# Design review: a minibinder against an Mrr-like N-terminal domain

The starting design was a helical minibinder of 73 residues, with its second and third helices and the loop between them set against the target, the Mrr-like N-terminal domain-containing restriction system protein from Symmachiella. All structures and binding effects described here came from computation, not experiment.

Target sequence: MPTTPLERMKVDLCSQIEEMIAELSNAENSVKQGDFNVSAEILESVSQRINAAAQAARNSGEEAHQTTWIHFKRPILEVLVREGGSARNWQVFQYLEDHLRLTAGDKQQHVDETRETEWQHECRIAGKTMREEPLNYLEPITVPGVWTITEAGREHLEELRRADGLAMQ

Starting binder sequence: MLEAFARQIRDPNISEREFRRLKREFYRLMLRTMALAERLPGPSPEIRRAARELREVNELVREKEREFRREDR

Here is the predicted structure of the unmutated complex.
Amino acid sequence: MPTTPLERMKVDLCSQIEEMIAELSNAENSVKQGDFNVSAEILESVSQRINAAAQAARNSGEEAHQTTWIHFKRPILEVLVREGGSARNWQVFQYLEDHLRLTAGDKQQHVDETRETEWQHECRIAGKTMREEPLNYLEPITVPGVWTITEAGREHLEELRRADGLAMQ
Amino acid sequence: MLEAFARQIRDPNISEREFRRLKREFYRLMLRTMALAERLPGPSPEIRRAARELREVNELVREKEREFRREDR
């Protein structure tokens, strides 16, 4: 058993994350059985529990290891908007390095790439994913090394910013 | 977690109607999972695994969609 309130909160969060992974597995089983409505209901319930857990954990501080491509989505959109809609690779990476709390795990050399850190690799994955359906937040690459935000990407960033304003209320 | 989606998407006998229904449900799952992951206080091995699986299945969805587009020409 953890002995401090902070340690207890962190243990509770890990448990909640494992429960959420189990609920997503249940949604997968519902798809396998063809019952997509049950899958949507499970996902909504998990979303509400995650939001509550995240709010509870904010006082305990954030435990960090390797950042996922999902977590790079918003900061990439932010730098592209800041740069007027487009930015070069190095501008994106420099902004992320200056504005994110990258962990020691993020800064490790990527196993299959000699010039690339783990976070730079994940950042490229985020870019690729955002250029594809269902996201389409970035334009397809037409000039190598240049990233360009779409109107859908701008709308998504505004949605995220509005959600921040509601959480601060 | 996403193996059932991947298996059904890979099914060579899946109809375009069935594929579009699965794609819609997968996209909903993907977007919801992304929103959940962003609200967590930090990444964990479980969330990193889920993020990787989402990307892998999305790549399968994109590949299957290209197969249907070739048949529609």
């Amino acid at each position: 058993m953890p002995t401090t309130p902070l340690e207890r909160m962190k243990v509770d969060l890990c448990s909640q994350i494992e429960e959420m992974i189990a609920e997503l597995s249940n949604a997968e089983n519902s798809v396998k059985q063809g019952d997509f409505n049950v899958s949507a209901e499970i996902l909504e319930s998990v979303s509400q529990r995650i939001n509550a857990a995240a709010q509870a954990a904010r006082n305990s501080g954030e435990e960090a290891h390797q950042t996922t491509w999902i977590h790079f989505k918003r900061p990439i959109l932010e730098v592209l908007v800041r740069e007027g809609g487009s930015a070069r690779n190095w501008q994106v990476f420099q902004y992320l390095e200056d504005h994110l709390r990258l962990t020691a795990g993020d800064k490790q050399q990527h196993v299959d790439e000699t010039r690339e850190t783990e976070w730079q690799h994940e950042c490229r994955i985020a870019g690729k994913t955002m250029r594809e359906e269902p996201l389409n937040y970035l334009e397809p690459i037409t000039v190598p090394g240049v990233w360009t935000i779409t109107e859908a990407g701008r709308e998504h960033l505004e949605e995220l910013r509005r959600a921040d304003g509601l959480a601060m209320q | 977690m996403l193996e059932a989606f991947a298996r059904q998407i890979r099914d060579p006998n899946i109809s375009e109607r069935e594929f579009r229904r699965l794609k819609r449900e997968f996209y909903r799952l993907m977007l919801r999972t992304m929103a959940l992951a962003e609200r967590l206080p930090g990444p964990s091995p479980e969330i990193r695994r889920a993020a990787r699986e989402l990307r892998e299945v999305n790549e399968l969805v994109r590949e299957k969609e290209r197969e249907f587009r070739r048949e529609d020409r």

Binder Met30, Met34, Ala37 and Ala51 gathered around target Trp69 and Ile70, while binder Tyr27 and Leu31 lay against target Pro134. Salt bridges joined binder Lys23 to target Glu133 and binder Glu38 to target Lys73. Other binder residues reached target Phe36, Leu43, Ile50 and Ala57.

Every mutation was made in the binder. Each variant was built on and compared with the best design so far, called the reference.

## 1. Met34Ile and Gly42Pro

Carrying Met34Ile and Gly42Pro, the binder formed a far stronger predicted interaction than the starting design. In helix 2, Met34 had touched target Trp69, Ile70, Lys73 and Leu135, and the shorter, branched isoleucine kept all but Lys73. Loop position 42 made no steady contact before or after, though proline may have stiffened the turn. The pose shifted, and binder Arg21 and Arg48 lost contacts with target Phe36 and Gln66, respectively. Contacts alone did not explain the gain, and neither mutation was tested separately. Both entered the reference.

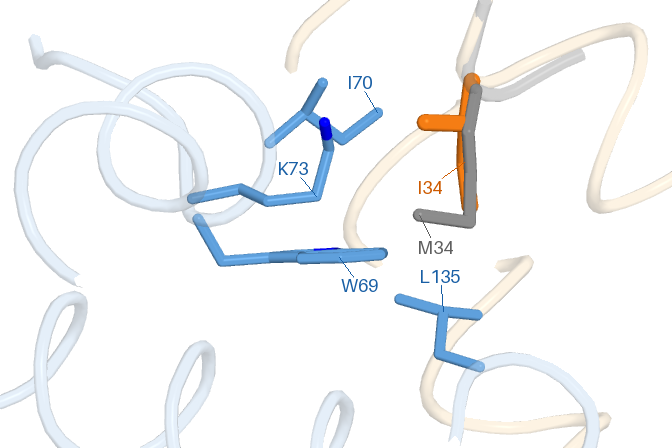
Met34Ile beside target Trp69, Ile70, Lys73 and Leu135, with the old side chain gray, the new one orange and target residues blue. Here and below, any dashes link polar atoms that lie close in one sampled model; some don't hold up in repeat predictions, and the text doesn't count them.

## 2. Met1Val

I'd call Met1Val a heavy loss for predicted binding. The N-terminal methionine had no steady contact with the target, yet with valine the binder could not be placed reliably. Nothing at the interface accounted for this, and Met1 stayed.

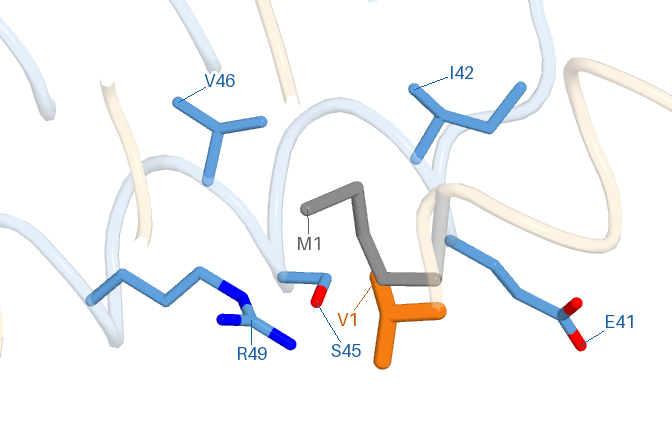
Met1Val, laid onto the reference pose, with target Glu41, Ile42, Ser45, Val46 and Arg49.

## 3. Pro43Gly, Leu54Ile and Asn58Leu

The variant with Pro43Gly, Leu54Ile and Asn58Leu was predicted to gain affinity. In helix 3, Ile54 packed against target Trp69, where leucine had made no steady contact. Leu58 gave up the asparagine's hydrogen bond to the target Glu133 backbone and only grazed Thr129, Glu132 and Glu133. In the loop, Pro43 had rested on target His65 and His71, whereas glycine just brushed His65.

As the pose shifted, binder Leu40 gained a backbone hydrogen bond to target His71, Pro42 met target Thr67, and Ala51 packed on target Trp69. The binder's Lys23 salt bridge and Met30's contact with target Trp69 were lost. Closer nonpolar packing of helix 3 on the tryptophan may have outweighed these losses. All three mutations were carried forward.

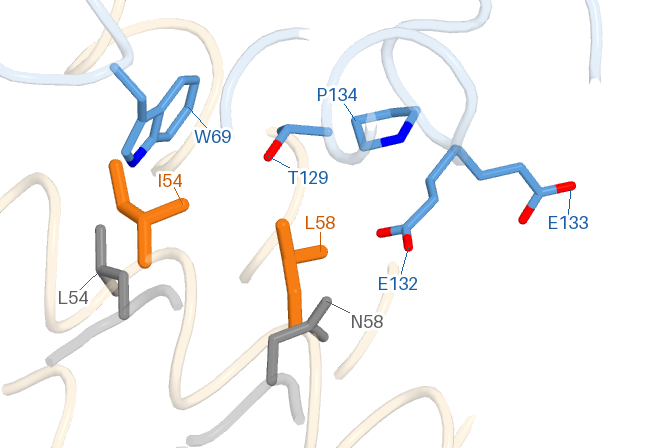
Asn58Leu and Leu54Ile with target Trp69, Thr129, Glu132, Glu133 and Pro134.

## 4. Phe5Met, Ala37Tyr and Glu46Trp

For Phe5Met, Ala37Tyr and Glu46Trp, the computed effect on binding was strongly unfavorable. No dependable pose emerged. Binder Ala37 had sat against target Ile70, with a backbone hydrogen bond to His71, so a tyrosine ring may not have fitted there. Binder Phe5 had no steady contact and Glu46 only skimmed target Ala53, but neither change could be cleared of blame. The reference stood.

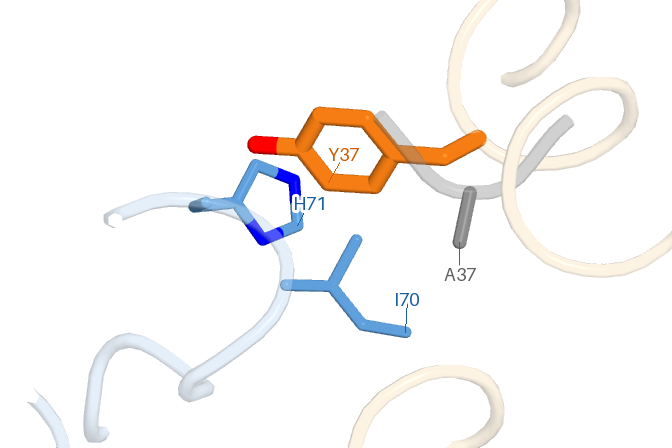
Ala37Tyr, laid onto the reference pose, with target Ile70 and His71.

## 5. Tyr27Val and Pro42Lys

Here Tyr27Val and Pro42Lys sharply lowered predicted binding, leaving the binder's position uncertain. Tyr27 in helix 2 had covered target Glu133 and Pro134, a reach valine probably lacked. Lysine replaced the compact Pro42, which had lain on target Thr67 and His71, with a flexible, charged chain. Either could have done the damage, and both were dropped.

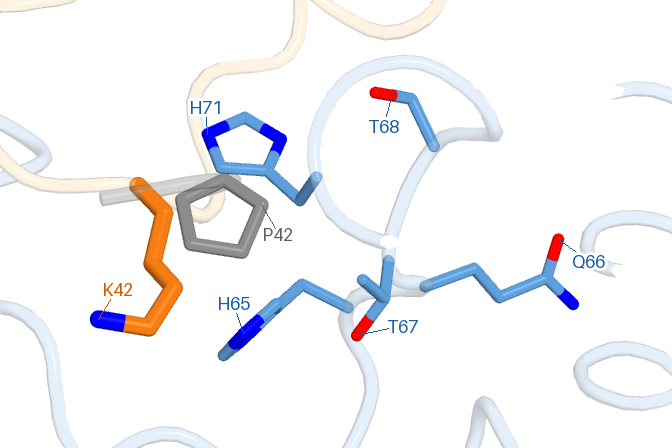
Pro42Lys, laid onto the reference pose, with target His65, Gln66, Thr67, Thr68 and His71.

## 6. Ala4Asp, Leu31Phe and Pro41Glu

Compared with the reference, the binder carrying Ala4Asp, Leu31Phe and Pro41Glu showed a large loss of modelled affinity. It had no well-defined pose. Binder Leu31 had packed on target Pro134, Pro41 had lightly touched target His71, and Ala4 had no steady contact. Crowding by phenylalanine or loosening of the loop were both plausible causes. None was kept.

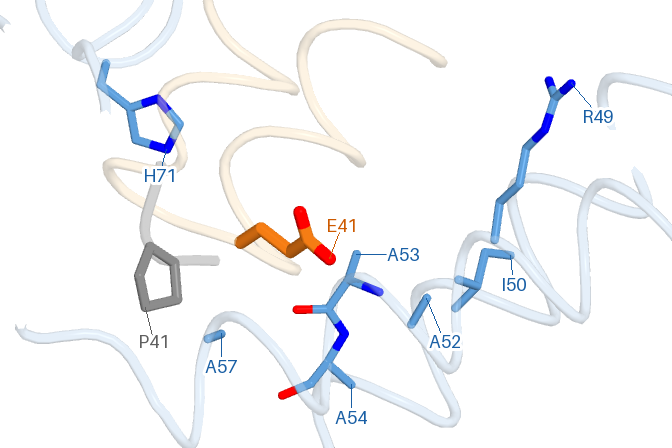
Pro41Glu, laid onto the reference pose, with target Arg49, Ile50, Ala53, Ala57, His71 and neighbors.

## 7. Arg21Gln, Glu46Gln and Arg55Glu

With Arg21Gln, Glu46Gln and Arg55Glu, the predicted interaction roughly matched that of the reference. Both glutamines made only glancing contact. In helix 3, Arg55 had formed a salt bridge with target Glu132 and a hydrogen bond with Thr129, but sat near the like-charged Lys128. Glutamate lost those bonds, kept the packing on target Trp69 and Ile125, and hydrogen-bonded to Trp69, while meeting a like charge of its own in target Glu122.

The pose shifted. Binder Arg52 gained a salt bridge to target Glu122 and Arg48 a hydrogen bond to target Gln66, while Ala51 lost its backbone bond to target Trp69. The exchanges apparently balanced on this surface of mixed charge, and the reference was unchanged.

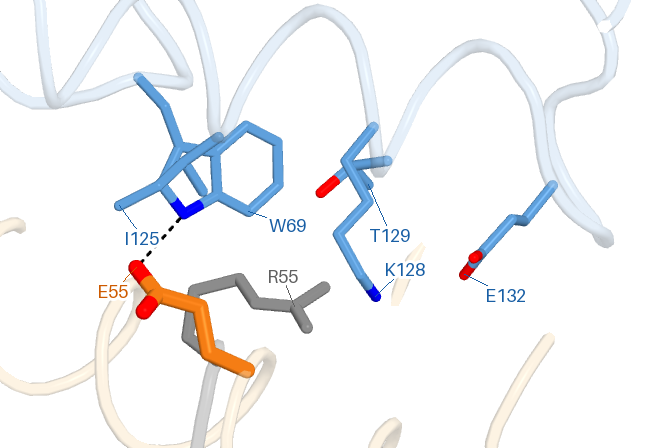
Arg55Glu with target Trp69, Ile125, Lys128, Thr129 and Glu132.

## 8. Thr33Trp, Pro42Ser and Gly43Gln

I'd count Thr33Trp, Pro42Ser and Gly43Gln a major setback for predicted binding. The complex could not be modelled with confidence. Binder Thr33 had made no steady contact, and Gly43 had only brushed target His65. Serine removed the proline ring that lay on target Thr67 and His71, perhaps relaxing the loop, although the bulky tryptophan in helix 2 was also a suspect. The variant was discarded.

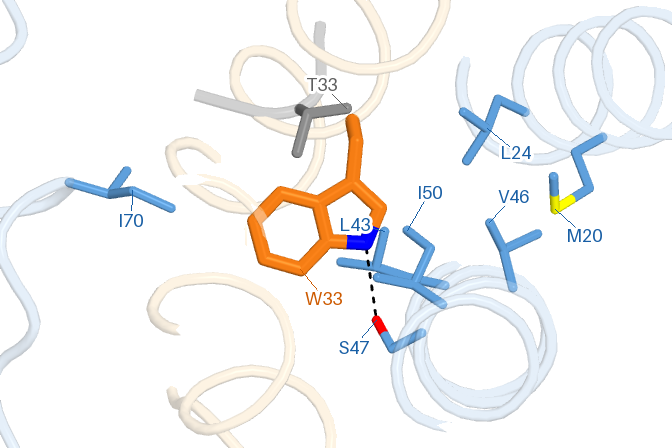
Thr33Trp with target Met20, Leu24, Leu43, Val46, Ser47, Ile50 and Ile70.

## 9. Leu29Ile, Glu38Asp and Glu65Pro

The Leu29Ile, Glu38Asp and Glu65Pro variant was expected to lose much of its affinity. No reliable arrangement was found. Binder Leu29 had packed on target Met20, and Glu38 had formed a salt bridge with target Lys73 that the shorter aspartate might struggle to make. Replacing binder Glu65 removed a like charge near target Glu133, but proline risked breaking helix 3. None of these went forward.

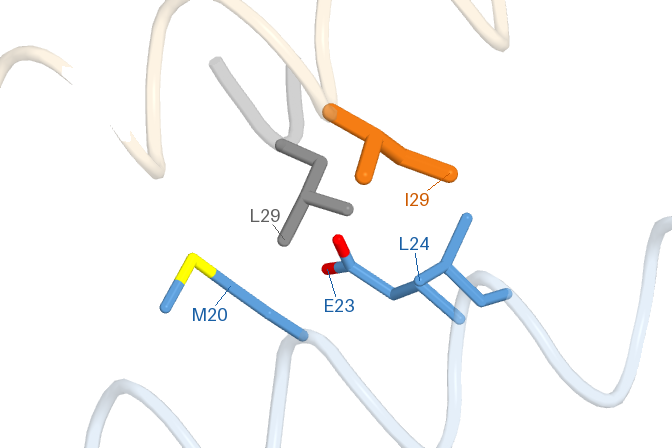
Leu29Ile, laid onto the reference pose, with target Met20, Glu23 and Leu24.

## 10. Leu36Ala and Leu40Tyr

The computed effect of Leu36Ala and Leu40Tyr on binding was about neutral. Position 36 in helix 2 made no steady contact with either side chain. Despite a shifted pose, loop residue 40 kept its hydrogen bond to target His71. That bond used the backbone, which probably explained the tolerance for a different side chain. Both leucines were retained.

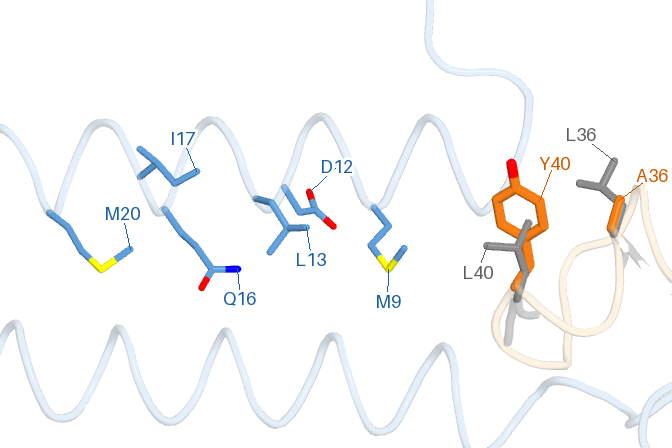
Leu40Tyr and Leu36Ala with target Met9, Asp12, Leu13, Gln16, Ile17 and Met20.

## 11. Met1Arg, Leu29Phe and Ala51Lys

Together, Met1Arg, Leu29Phe and Ala51Lys lowered predicted binding severely. No trustworthy pose remained. In helix 3, Ala51 had nestled against target Thr68, Trp69 and Ile70, with a backbone hydrogen bond to Trp69, which seemed to leave little room for lysine. However, the variant also altered Leu29's contact with target Met20 and replaced Met1, whose substitution alone had already been costly. The reference held.

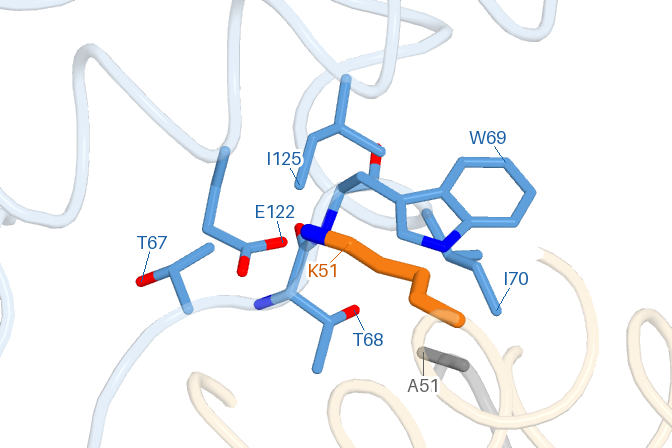
Ala51Lys, laid onto the reference pose, with target Thr67, Thr68, Trp69, Ile70, Glu122 and Ile125.

## 12. Arg39His

Relative to the reference, Arg39His brought a large drop in predicted affinity. Neither arginine nor histidine at this helix 2 position touched the target steadily, yet the binder adopted a different pose. The contacts offered no explanation, and Arg39 was kept.

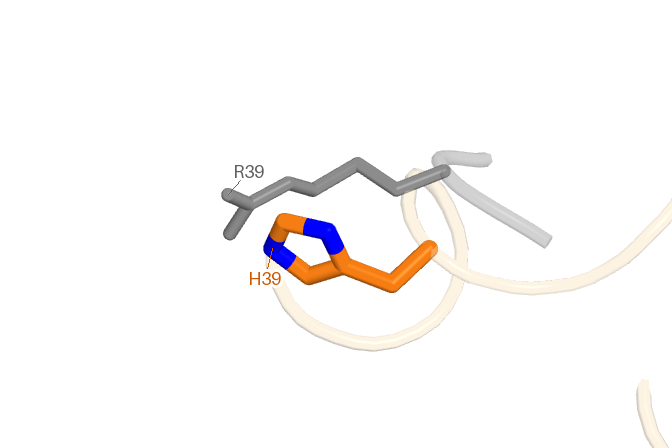
Arg39His, with the old binder laid onto the new pose and no target residue close enough to draw.

## 13. Ile47Val

Carrying Ile47Val, the binder made a stronger predicted interaction than the reference. In helix 3, isoleucine had only grazed target Thr68 and His71, whereas valine packed against His71. The pose shifted, adding a hydrogen bond from binder Tyr27 to target Glu133 and a backbone bond from binder Glu38 to target His71. Binder Ala37 lost its own bond to that histidine, and Ile34 lost contact with target Ile70. Trimming one carbon may have let the binder seat more snugly. Val47 joined the reference.

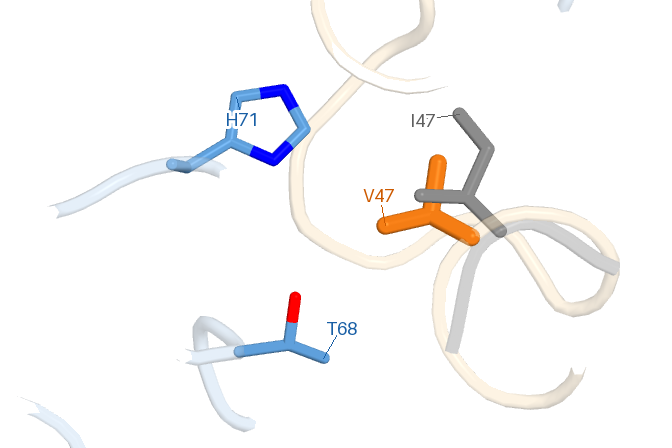
Ile47Val with target Thr68 and His71, the old binder laid onto the new pose.

## 14. Ala37Lys, Glu38Asp and Arg55Gly

I'd rate Ala37Lys, Glu38Asp and Arg55Gly as very costly for predicted binding. The binder's placement became unreliable. Lysine put a long, charged chain where alanine had met target Ile70, and aspartate shortened the partner of target Lys73. Glycine removed the packing on target Trp69 and Ile125 that both arginine and glutamate had supplied, and may have weakened helix 3. The causes could not be separated, and all three were rejected.

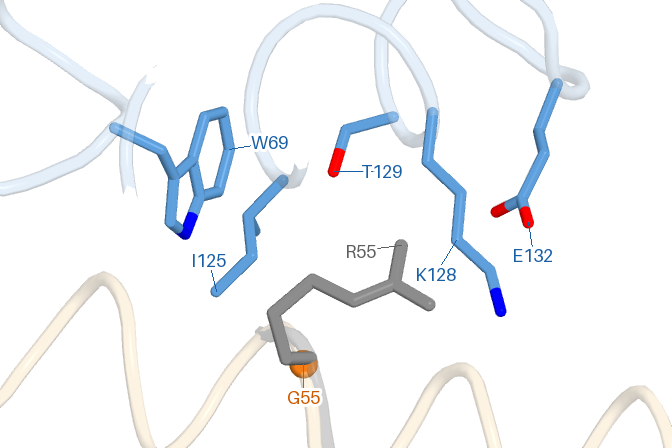
Arg55Gly, laid onto the reference pose, with target Trp69, Ile125, Lys128, Thr129 and Glu132.

## 15. Ile34Gln and Leu58Tyr

The variant with Ile34Gln and Leu58Tyr was predicted to lose a great deal of affinity. Both new residues nevertheless added contacts. Gln34 kept the isoleucine's contact with target Trp69, reached Ile70 and hydrogen-bonded to Lys73. Tyr58 packed on target Glu132 and Glu133 and hydrogen-bonded to both, where leucine had only skimmed them.

The pose shifted, however, and binder Val47 and Glu38 lost their hold on target His71, while Ile54 left target Trp69. The new polar bonds, including a salt bridge from binder Arg62 to target Glu133, apparently did not repay the lost packing and the cost of shedding water. Neither mutation was adopted.

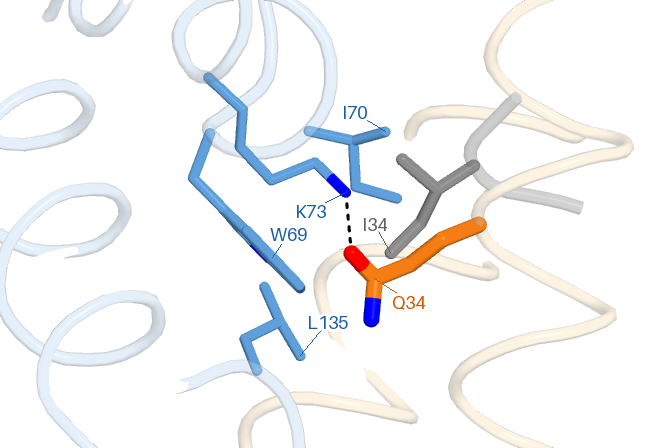
Ile34Gln with target Trp69, Ile70, Lys73 and Leu135.

## 16. Leu31Met

For Leu31Met, the computed effect on binding was essentially neutral. Methionine packed on target Pro134 and Leu135 just as leucine had, suggesting that this helix 2 site accepted either flexible nonpolar side chain. Leu31 remained.

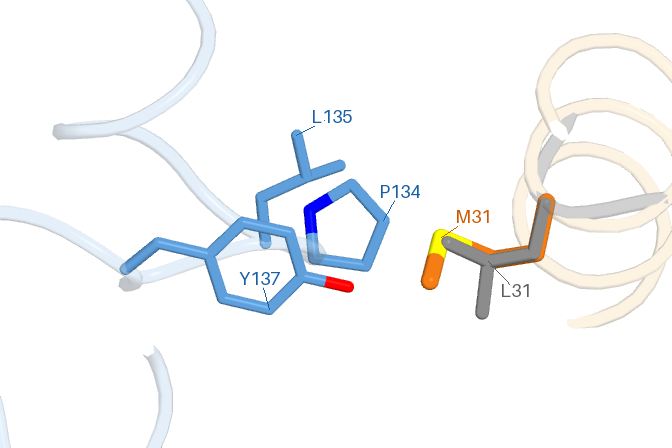
Leu31Met with target Pro134, Leu135 and Tyr137, the old binder laid onto the new pose.

## 17. Ala50Phe, Ala51Ile and Glu59Gln

Here Ala50Phe, Ala51Ile and Glu59Gln greatly lowered predicted binding, and no convincing pose was found. Binder Ala50 had lightly touched target Ile70, and Ala51 had fitted closely against target Thr68, Trp69 and Ile70. Enlarging both may have pushed helix 3 away, although glutamine also removed the charge behind Glu59's salt bridge to target Lys128. The reference was kept.

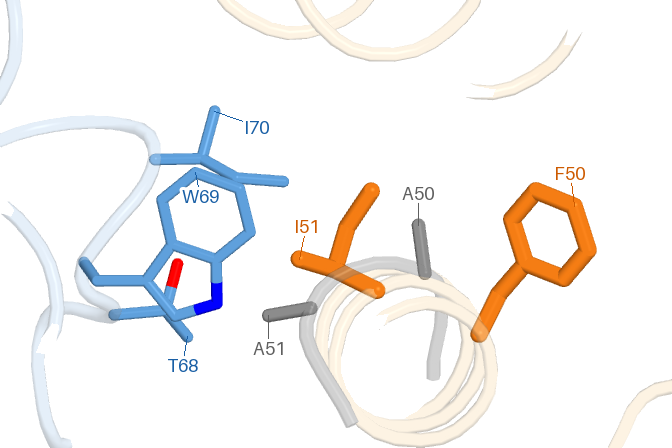
Ala51Ile and Ala50Phe, laid onto the reference pose, with target Thr68, Trp69 and Ile70.

## The resulting design

The best design overall was variant 13, which carried Met34Ile, Gly42Pro, Pro43Gly, Ile47Val, Leu54Ile and Asn58Leu. It had a confidently modelled interface and was predicted to bind far better than the starting design.

Final binder sequence: MLEAFARQIRDPNISEREFRRLKREFYRLMLRTIALAERLPPGSPEVRRAAREIREVLELVREKEREFRREDR

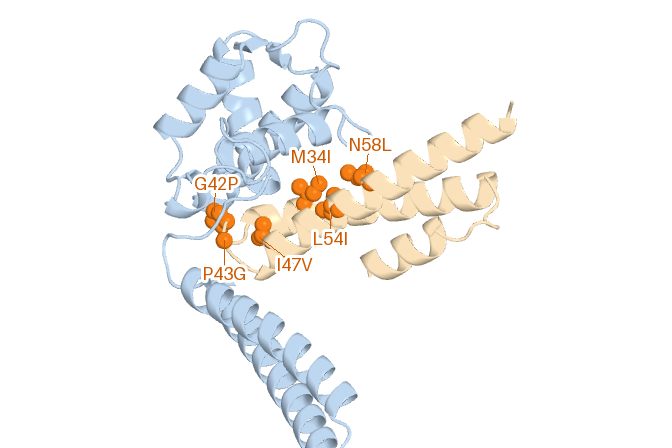
The final complex, with the target pale blue, the binder pale orange and the side chains that differ from the start as orange spheres.

## What the predictions favored

The predictions favored compact nonpolar side chains around target Thr68, Trp69, Ile70 and His71, supplied by binder Ile34, Ala37, Pro42, Val47, Ala51 and Ile54 and supported by backbone hydrogen bonds. Only Val47 showed its benefit in isolation. A second patch, target Glu133, Pro134 and Leu135, was covered by binder Tyr27, Met30 and Leu31, with methionine also acceptable at 31.

Charged residues bordered this core, pairing binder Glu38, Arg55 and Glu59 with target Lys73, Glu132 and Lys128, respectively. At binder position 55, a side chain able to pack on target Trp69 and Ile125 seemed to matter more than the sign of its charge.

The predictions argued against enlarging binder Ala37 or Ala51, shortening Glu38, replacing Pro42, or trading core packing for polar bonds, although each warning rested on combined mutations. They also disfavored Met1Val and Arg39His individually, so a position without target contacts was not necessarily safe to change.